Design review of a nanobody against an Impact N-terminal domain-containing protein

The site on this target, an Impact N-terminal domain-containing protein from the FCB group, poses a problem of mixed chemistry. Its largely helical surface places arginines and acidic residues among nonpolar side chains, so a binder must cover oily patches without leaving buried charges unpaired. All structures and binding changes described here were predicted by computation, and none was observed experimentally.

Target sequence: MKETVSGTPVLEKQSRFLACGTPFSSGDDPKELTGLLSKQYRLKKASHLSWAVRLSNGTEVKNDGGESGSGRCILDVMREMDVENCLVLVARWYGGKHLGGLRFRIYRRTTAELISSFSSPL

Starting nanobody (VHH, 118 residues): QVQLVETGGGLVQPGGSLKLSCAASGSISSFAYMGWYRQAPGKQRELVATMFSDGDTYSEDSVKGRFTISRDNAKNTVYLQMNSLKPEDTAVYYCNALGRGLLGVDYWGQGTQVTVSS

Numbering runs sequentially along each chain and follows no antibody scheme. Each variant was made from, and compared with, the best design up to that point, called the working design. The starting nanobody could not be placed on the target with confidence.

A32Q/D54W appeared to compromise predicted binding. The edits enlarged a CDR1 residue and swapped a CDR2 acid for a bulky aromatic. Neither design had a reliable pose, so contacts could not explain the difference.

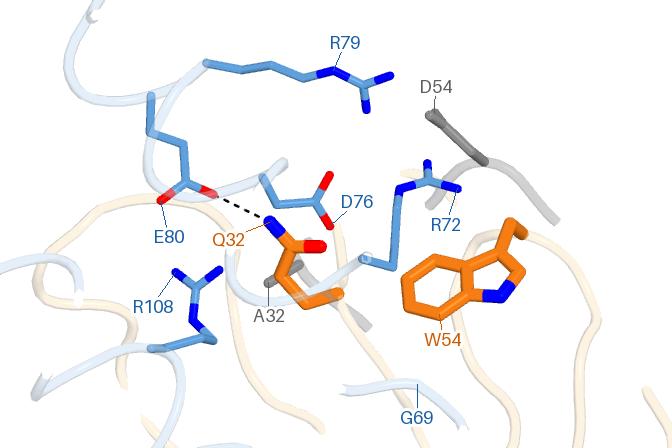
A32Q/D54W near target G69, R72, D76, R79, E80 and R108, with old side chains gray, new ones orange and target residues blue, as in all close-ups. The close-ups each come from a single predicted structure, whose polar contacts are dashed; the discussion ignores those that don't recur across predictions.

The S53T variant was predicted to associate more readily than the starting design, and it became the working design. The complex now had a credible pose, although T53, in CDR2, made no lasting contact with the target. Threonine's branched side chain may have steadied the loop, but the contacts did not establish a cause.

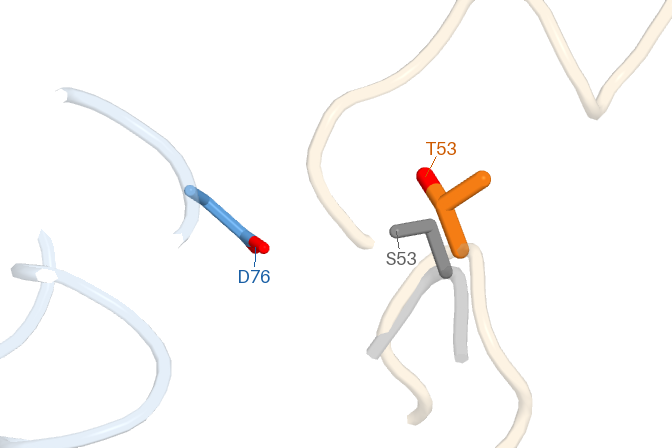
S53T beside target D76.

F52D was strongly affinity-reducing in the model. The binder's F52, in CDR2, had rested against target R72, C73 and F104, and with aspartate there the pose became uncertain. Even beside an arginine, this position seemed to need a nonpolar surface more than a negative charge.

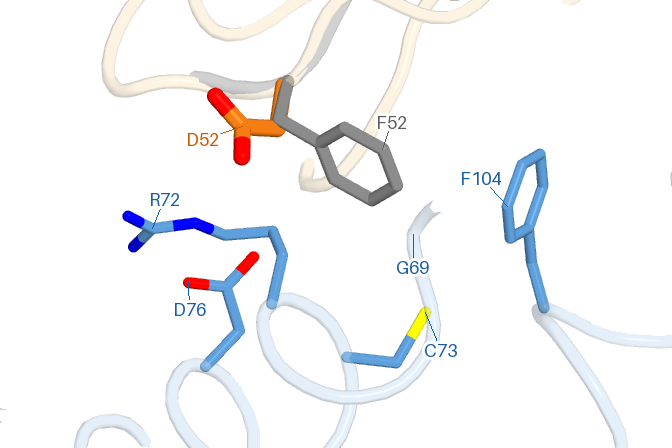
F52D overlaid on the earlier design's pose, with target G69, R72, C73, D76 and F104.

Predicted binding after L98K/R100Q was far worse than that of the working design. In CDR3, L98 had lain against target R108, while R100 had only grazed target E80 and R108. The variant had no dependable pose. A lysine facing an arginine was a plausible source of repulsion, though the two edits were not separated.

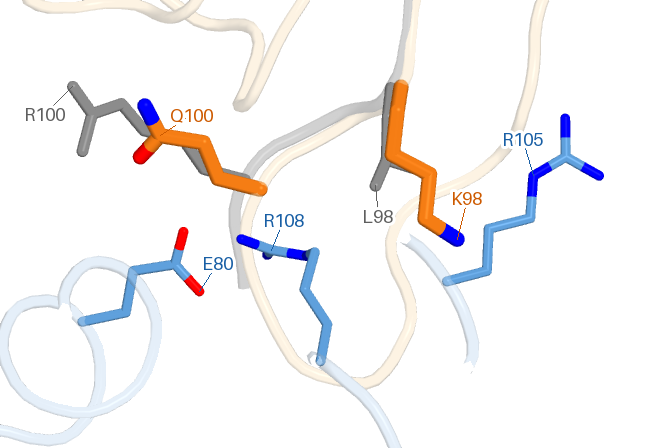
L98K/R100Q with target E80, R105 and R108.

The binder bearing Y33D/Y58L/L98F/R100L underperformed the working design by a wide computed margin and could not be placed reliably. In CDR1, Y33 had covered target F104, and in CDR2, Y58 had lain along the target loop at S68 and G69. Losing both rings, and putting a charge beside F104, may have been costly, but the two CDR3 edits could also have contributed.

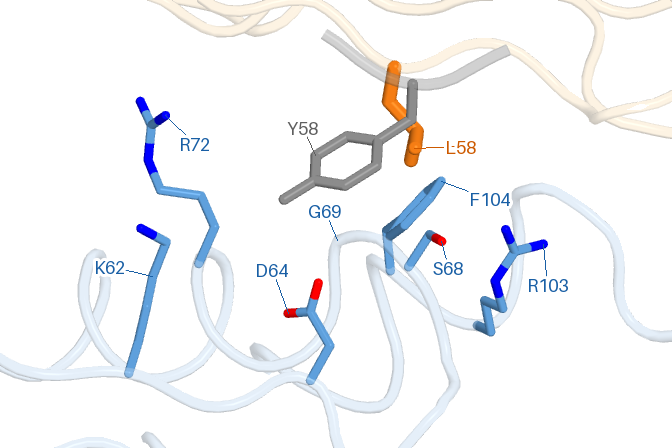
Y58L with target K62, D64, S68, G69, R72, R103 and F104.

R100Q/L102I appeared to boost predicted binding, and both edits were carried forward. Like the residues they replaced, the binder's Q100 brushed target E80 and R108, and its I102 sat against target M81 and A112. The new contact was between the unedited L98 and target R105, suggesting a small adjustment of CDR3. Since R100Q was acceptable here, L98K became the likelier cause of the earlier loss.

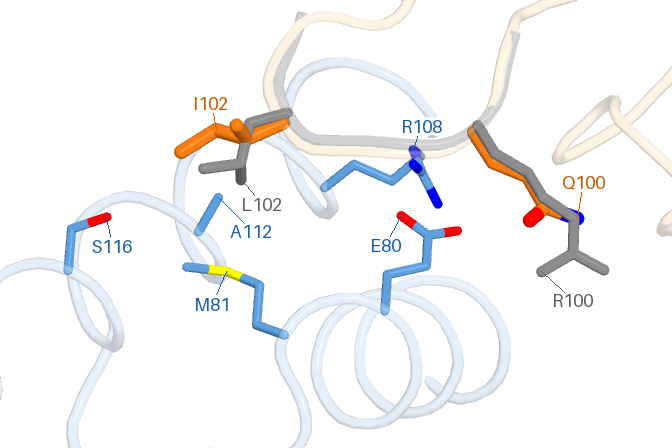
R100Q/L102I with target E80, M81, R108, A112 and S116.

The G101F/I102L variant was expected to associate less readily than the working design. The backbone of the binder's G101 had formed a hydrogen bond with target E80, whereas F101 lost that bond and only skimmed E80 and R108. The restored leucine still met target M81 and A112. The missing bond offered the simplest explanation, although the edit at 102 may have shared the cost.

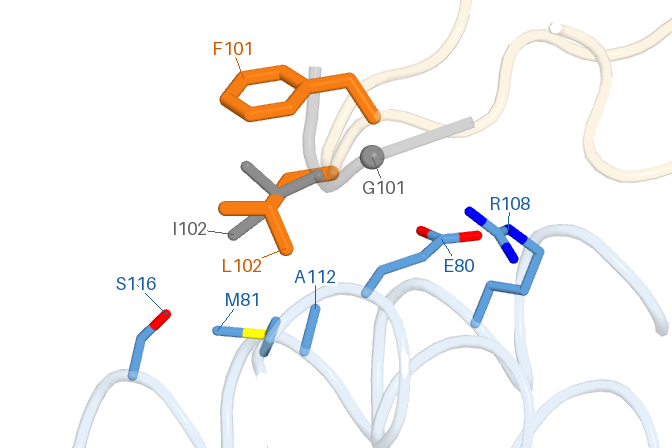
G101F/I102L with target E80, M81, R108, A112 and S116.

F52Y/D54R/D56S/Q100L was modelled as sharply affinity-reducing and left the pose unresolved. The binder's D54 had formed salt bridges with target R72 and R79, despite lying near the like-charged D76, and its D56 had paired with target K62 and R72. The variant removed both acids, faced the arginines with another arginine, and added a hydroxyl at the nonpolar contact made by F52. Q100 had made little contact. The charge changes were a reasonable suspect, but no edit was isolated.

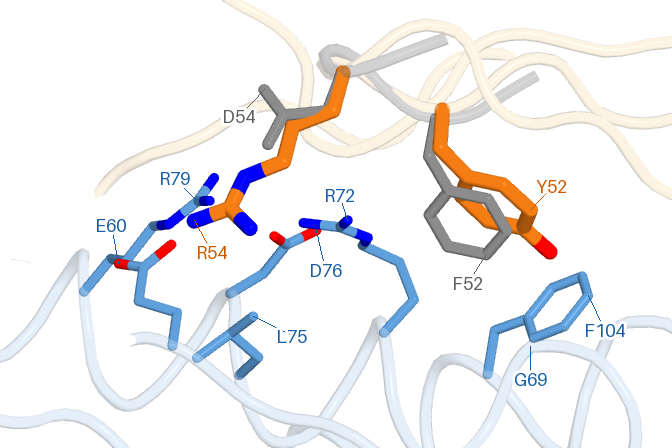
F52Y/D54R overlaid on the earlier design's pose, with target E60, G69, R72, L75, D76, R79 and F104.

Computed binding after Y33L/L98H was better than that of the working design, and the pair was kept. The edited residues themselves touched less: L33 only grazed target F104 and R105, and H98 stayed against R105 but left R108. Elsewhere, the binder's A32 reached target R108, and its Y37 and Y58 gained hydrogen bonds to target R105 and R103 respectively, while F52 left target C73. The benefit seemed to come from a resettling of the wider interface.

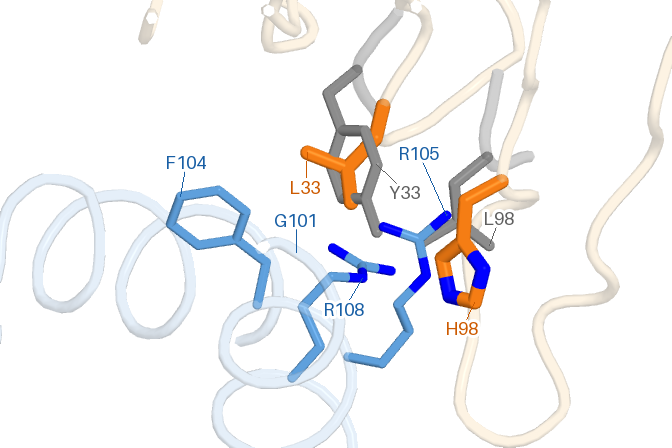
Y33L/L98H with target G101, F104, R105 and R108.

The binder bearing D106E underperformed the working design in the prediction. This CDR3 acid kept its salt bridge with target R105, but other contacts moved. The binder's L33 gained target R108 and its Y58 shifted from target S68 to G100 and G101, while A32 lost target R108 and T50 lost target F104. The extra methylene may have preserved the charge pair at the expense of the surrounding fit.

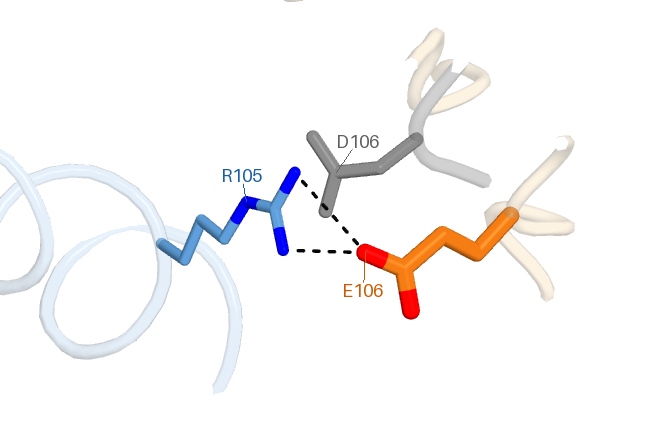
D106E beside target R105.

G99E appeared to be neutral for predicted binding and was not adopted. Glycine and glutamate alike made only glancing contact with target R108 from this CDR3 position. No salt bridge formed, so the added charge apparently had little to act on.

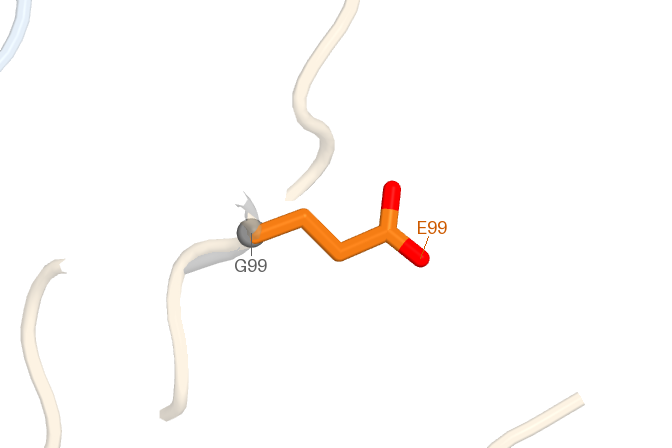
G99E, with no target residue close enough to be drawn.

The D54W variant was predicted to associate far less readily than the working design. Tryptophan lay against target D76 and R79, but the salt bridge from the binder's D54 to target R72 disappeared, as did the hydrogen bond from Y58 to target R103. This single edit gave direct evidence that aromatic bulk was a poor substitute for the acid at 54.

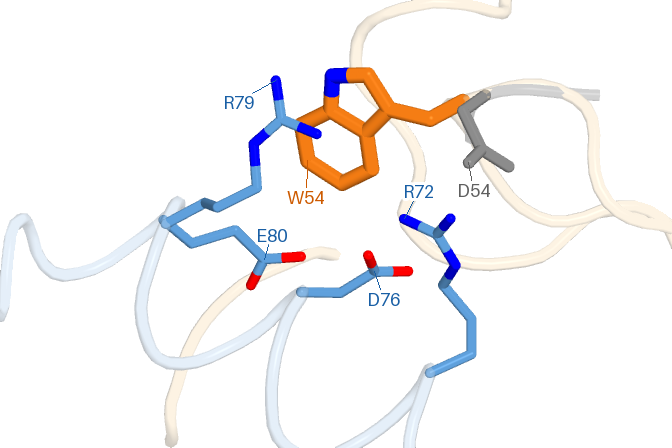
D54W with target R72, D76, R79 and E80.

L33Y/T53S/H98F/I102L was strongly affinity-reducing by computation. Several nonpolar contacts grew: Y33 covered target F104, F98 met target R105 and R108, the binder's L102 settled against target M81 and A112, and F52 regained target C73. However, S53 lost threonine's faint touch on target D76, Y37 and Y58 lost their hydrogen bonds to the target arginines, and Y58 left target F104. Local packing apparently failed to compensate for those losses.

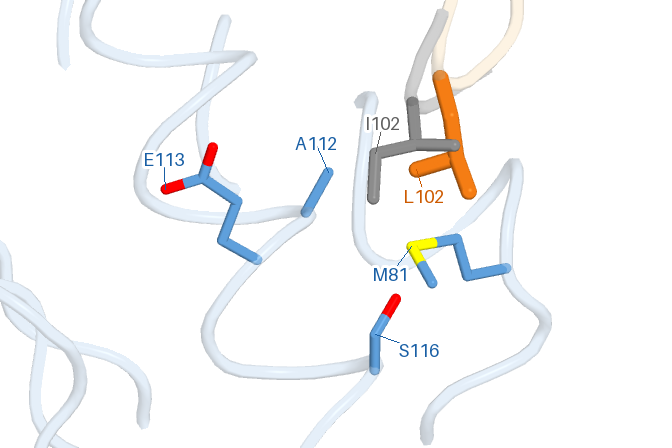
I102L with target M81, A112, E113 and S116.

Predicted binding after F52I/D56S/G101I/V105E was better than that of the working design, and all four edits were carried forward. I52 preserved the contacts with target R72 and F104. The binder's I101 kept the backbone hydrogen bond to target E80 and added contact with target V77, M81 and A112, a nonpolar patch well suited to isoleucine. L33 closed onto target F104 and R108, and framework L47 reached the target's L102.

The gain came despite losing the salt bridge from D56 to target R72 and the hydrogen bond from Y58 to target R103. The binder's position 105 had no persistent contact as either valine or glutamate. The new packing at 101 was the most visible explanation, though it was not tested alone.

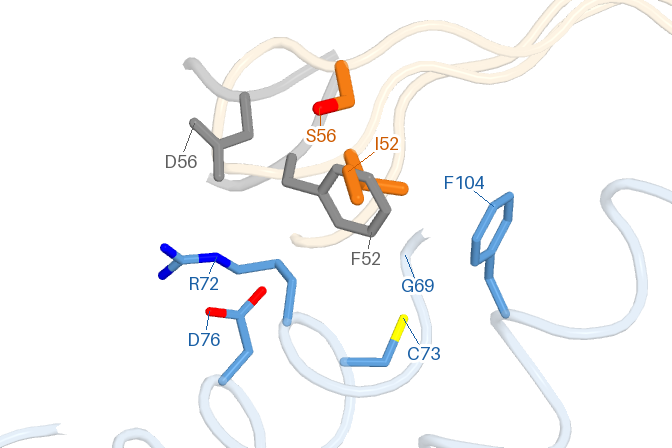
F52I/D56S with target G69, R72, C73, D76 and F104.

The binder bearing D54Y/G99E fell far short of the working design in the model and had no trustworthy pose. D54 had both lain against target R72 and paired with its charge, while G99 had scarcely reached target R108. Because G99E had been neutral in an earlier design, losing the acid at 54 was the more probable cause.

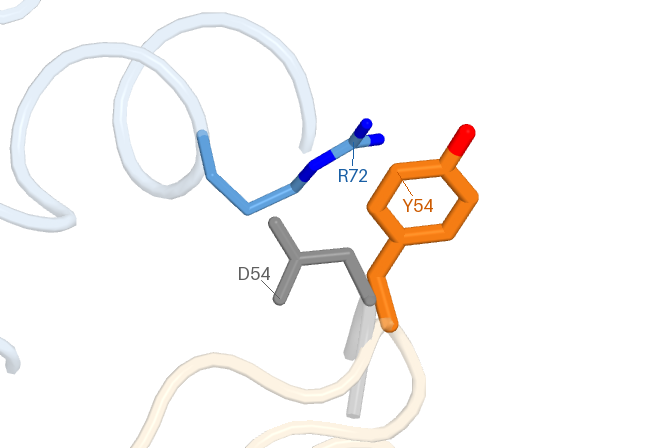
D54Y overlaid on the earlier design's pose, with target R72.

H98E/Q100R appeared to leave predicted binding about unchanged, so the working design stood. E98 replaced histidine's hydrogen bond to target R105 with salt bridges to R105 and R108, and I101 gained contact with target R108 and R109. R100, however, only brushed target E80, against which Q100 had rested. The changes may have offset one another, or the cost of taking charges out of water may have absorbed the gain.

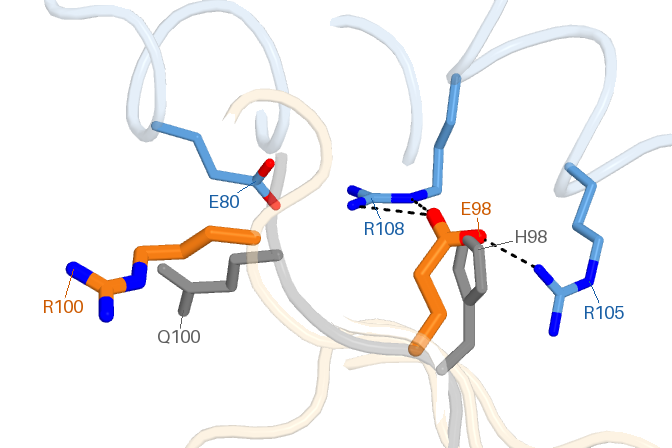
H98E/Q100R with target E80, R105 and R108.

The H98E/Q100R/I101G/I102S variant was expected to associate much less readily than the working design, and its pose was uncertain. Since the first two edits had been neutral together, the loss pointed to removal of the two isoleucines. I101 had covered target V77, M81 and A112, whereas I102 had by then only grazed target E80. Earlier designs had held a pose with glycine at 101, so serine at 102 or the combination may also have mattered.

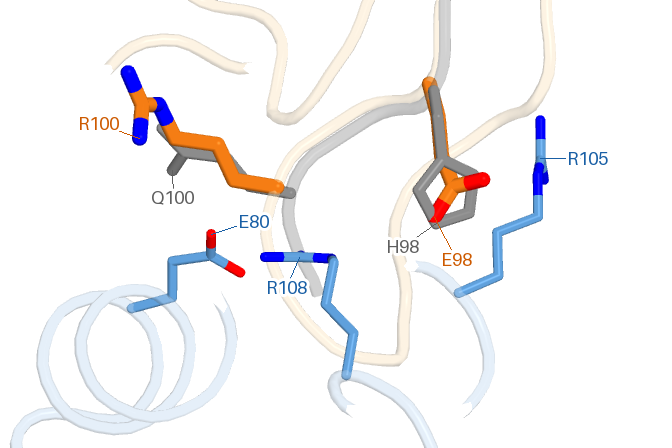
H98E/Q100R overlaid on the earlier design's pose, with target E80, R105 and R108.

T53I/I101A was modelled as heavily affinity-reducing. In the working design, T53 lay against target D76 and formed a hydrogen bond with it, but isoleucine, lacking the hydroxyl, made only marginal contact. A101 kept the backbone bond to target E80 but no longer reached target V77, M81 or A112. Either loss could have contributed.

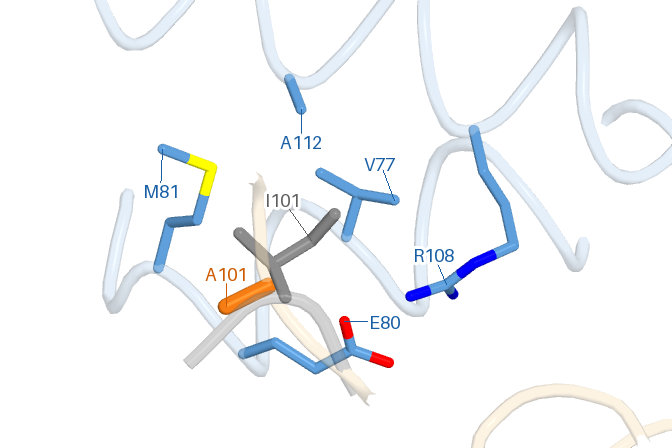
I101A with target V77, E80, M81, R108 and A112.

Computed binding after I101F/D106V was far worse than that of the working design, and no reliable pose remained. Valine could not supply D106's salt bridge to target R105. Phenylalanine may also have fitted poorly where I101 had met target V77, M81 and A112, in keeping with the earlier F101 variant, although neither variant isolated it.

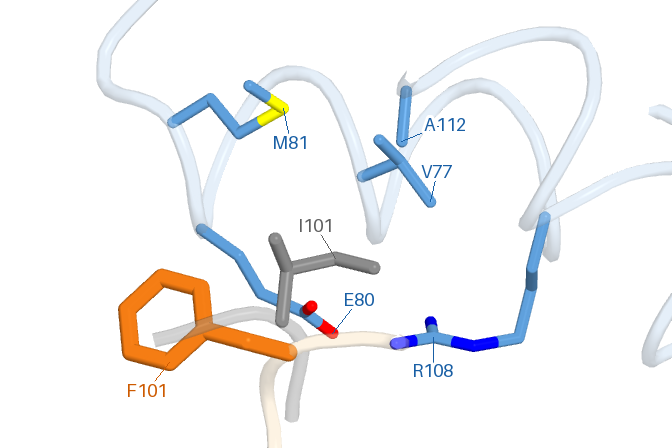
I101F overlaid on the earlier design's pose, with target V77, E80, M81, R108 and A112.

The best design overall carried Y33L/F52I/S53T/D56S/L98H/R100Q/G101I/L102I/V105E. It was predicted to bind far better than the starting nanobody, with a confidently modelled interface.

Final sequence: QVQLVETGGGLVQPGGSLKLSCAASGSISSFALMGWYRQAPGKQRELVATMITDGSTYSEDSVKGRFTISRDNAKNTVYLQMNSLKPEDTAVYYCNAHGQIILGEDYWGQGTQVTVSS

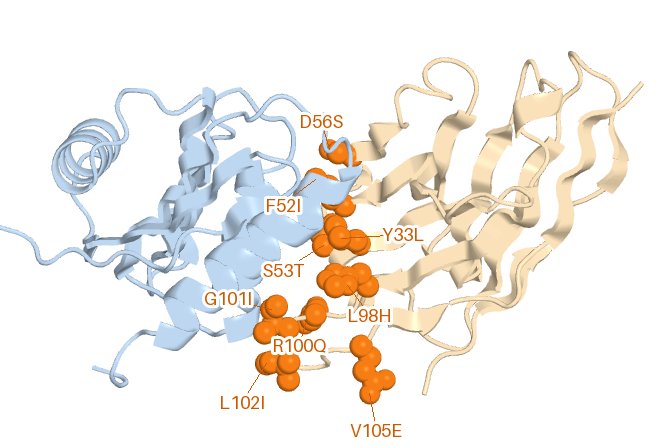
The whole final complex, with the target pale blue, the binder pale orange and side chains that differ from the start as orange spheres.

The predictions favored nonpolar cover for two target patches. The binder's L33, T50, I52 and Y58 gathered around target F104, while its I101 covered target V77, M81 and A112 and bonded to target E80 through the backbone. At the edges, the binder's A32 and L33 met target R108, its Q100 met target E80, and framework L47 and E60 engaged the target stretch from G100 to L102.

Around those patches, the predictions favored precisely placed polar groups: aspartate at binder position 54 for target R72, threonine at 53 for target D76, and aspartate at 106 for target R105, supported by hydrogen bonds from N96 and H98. Y58 added a hydrogen bond to target S68. The acid at 56 was dispensable in the combination that was kept, and glutamate at 99, or at 98 alongside R100, brought no predicted gain.

The clearest edits to avoid were aspartate at 52, tryptophan at 54 and the longer acid at 106, each of which lowered predicted binding on its own. Combined edits also argued, less firmly, against arginine or tyrosine at 54, lysine at 98, removing the hydroxyl at 53 or the charge at 106, and replacing I101 with a much smaller or an aromatic residue.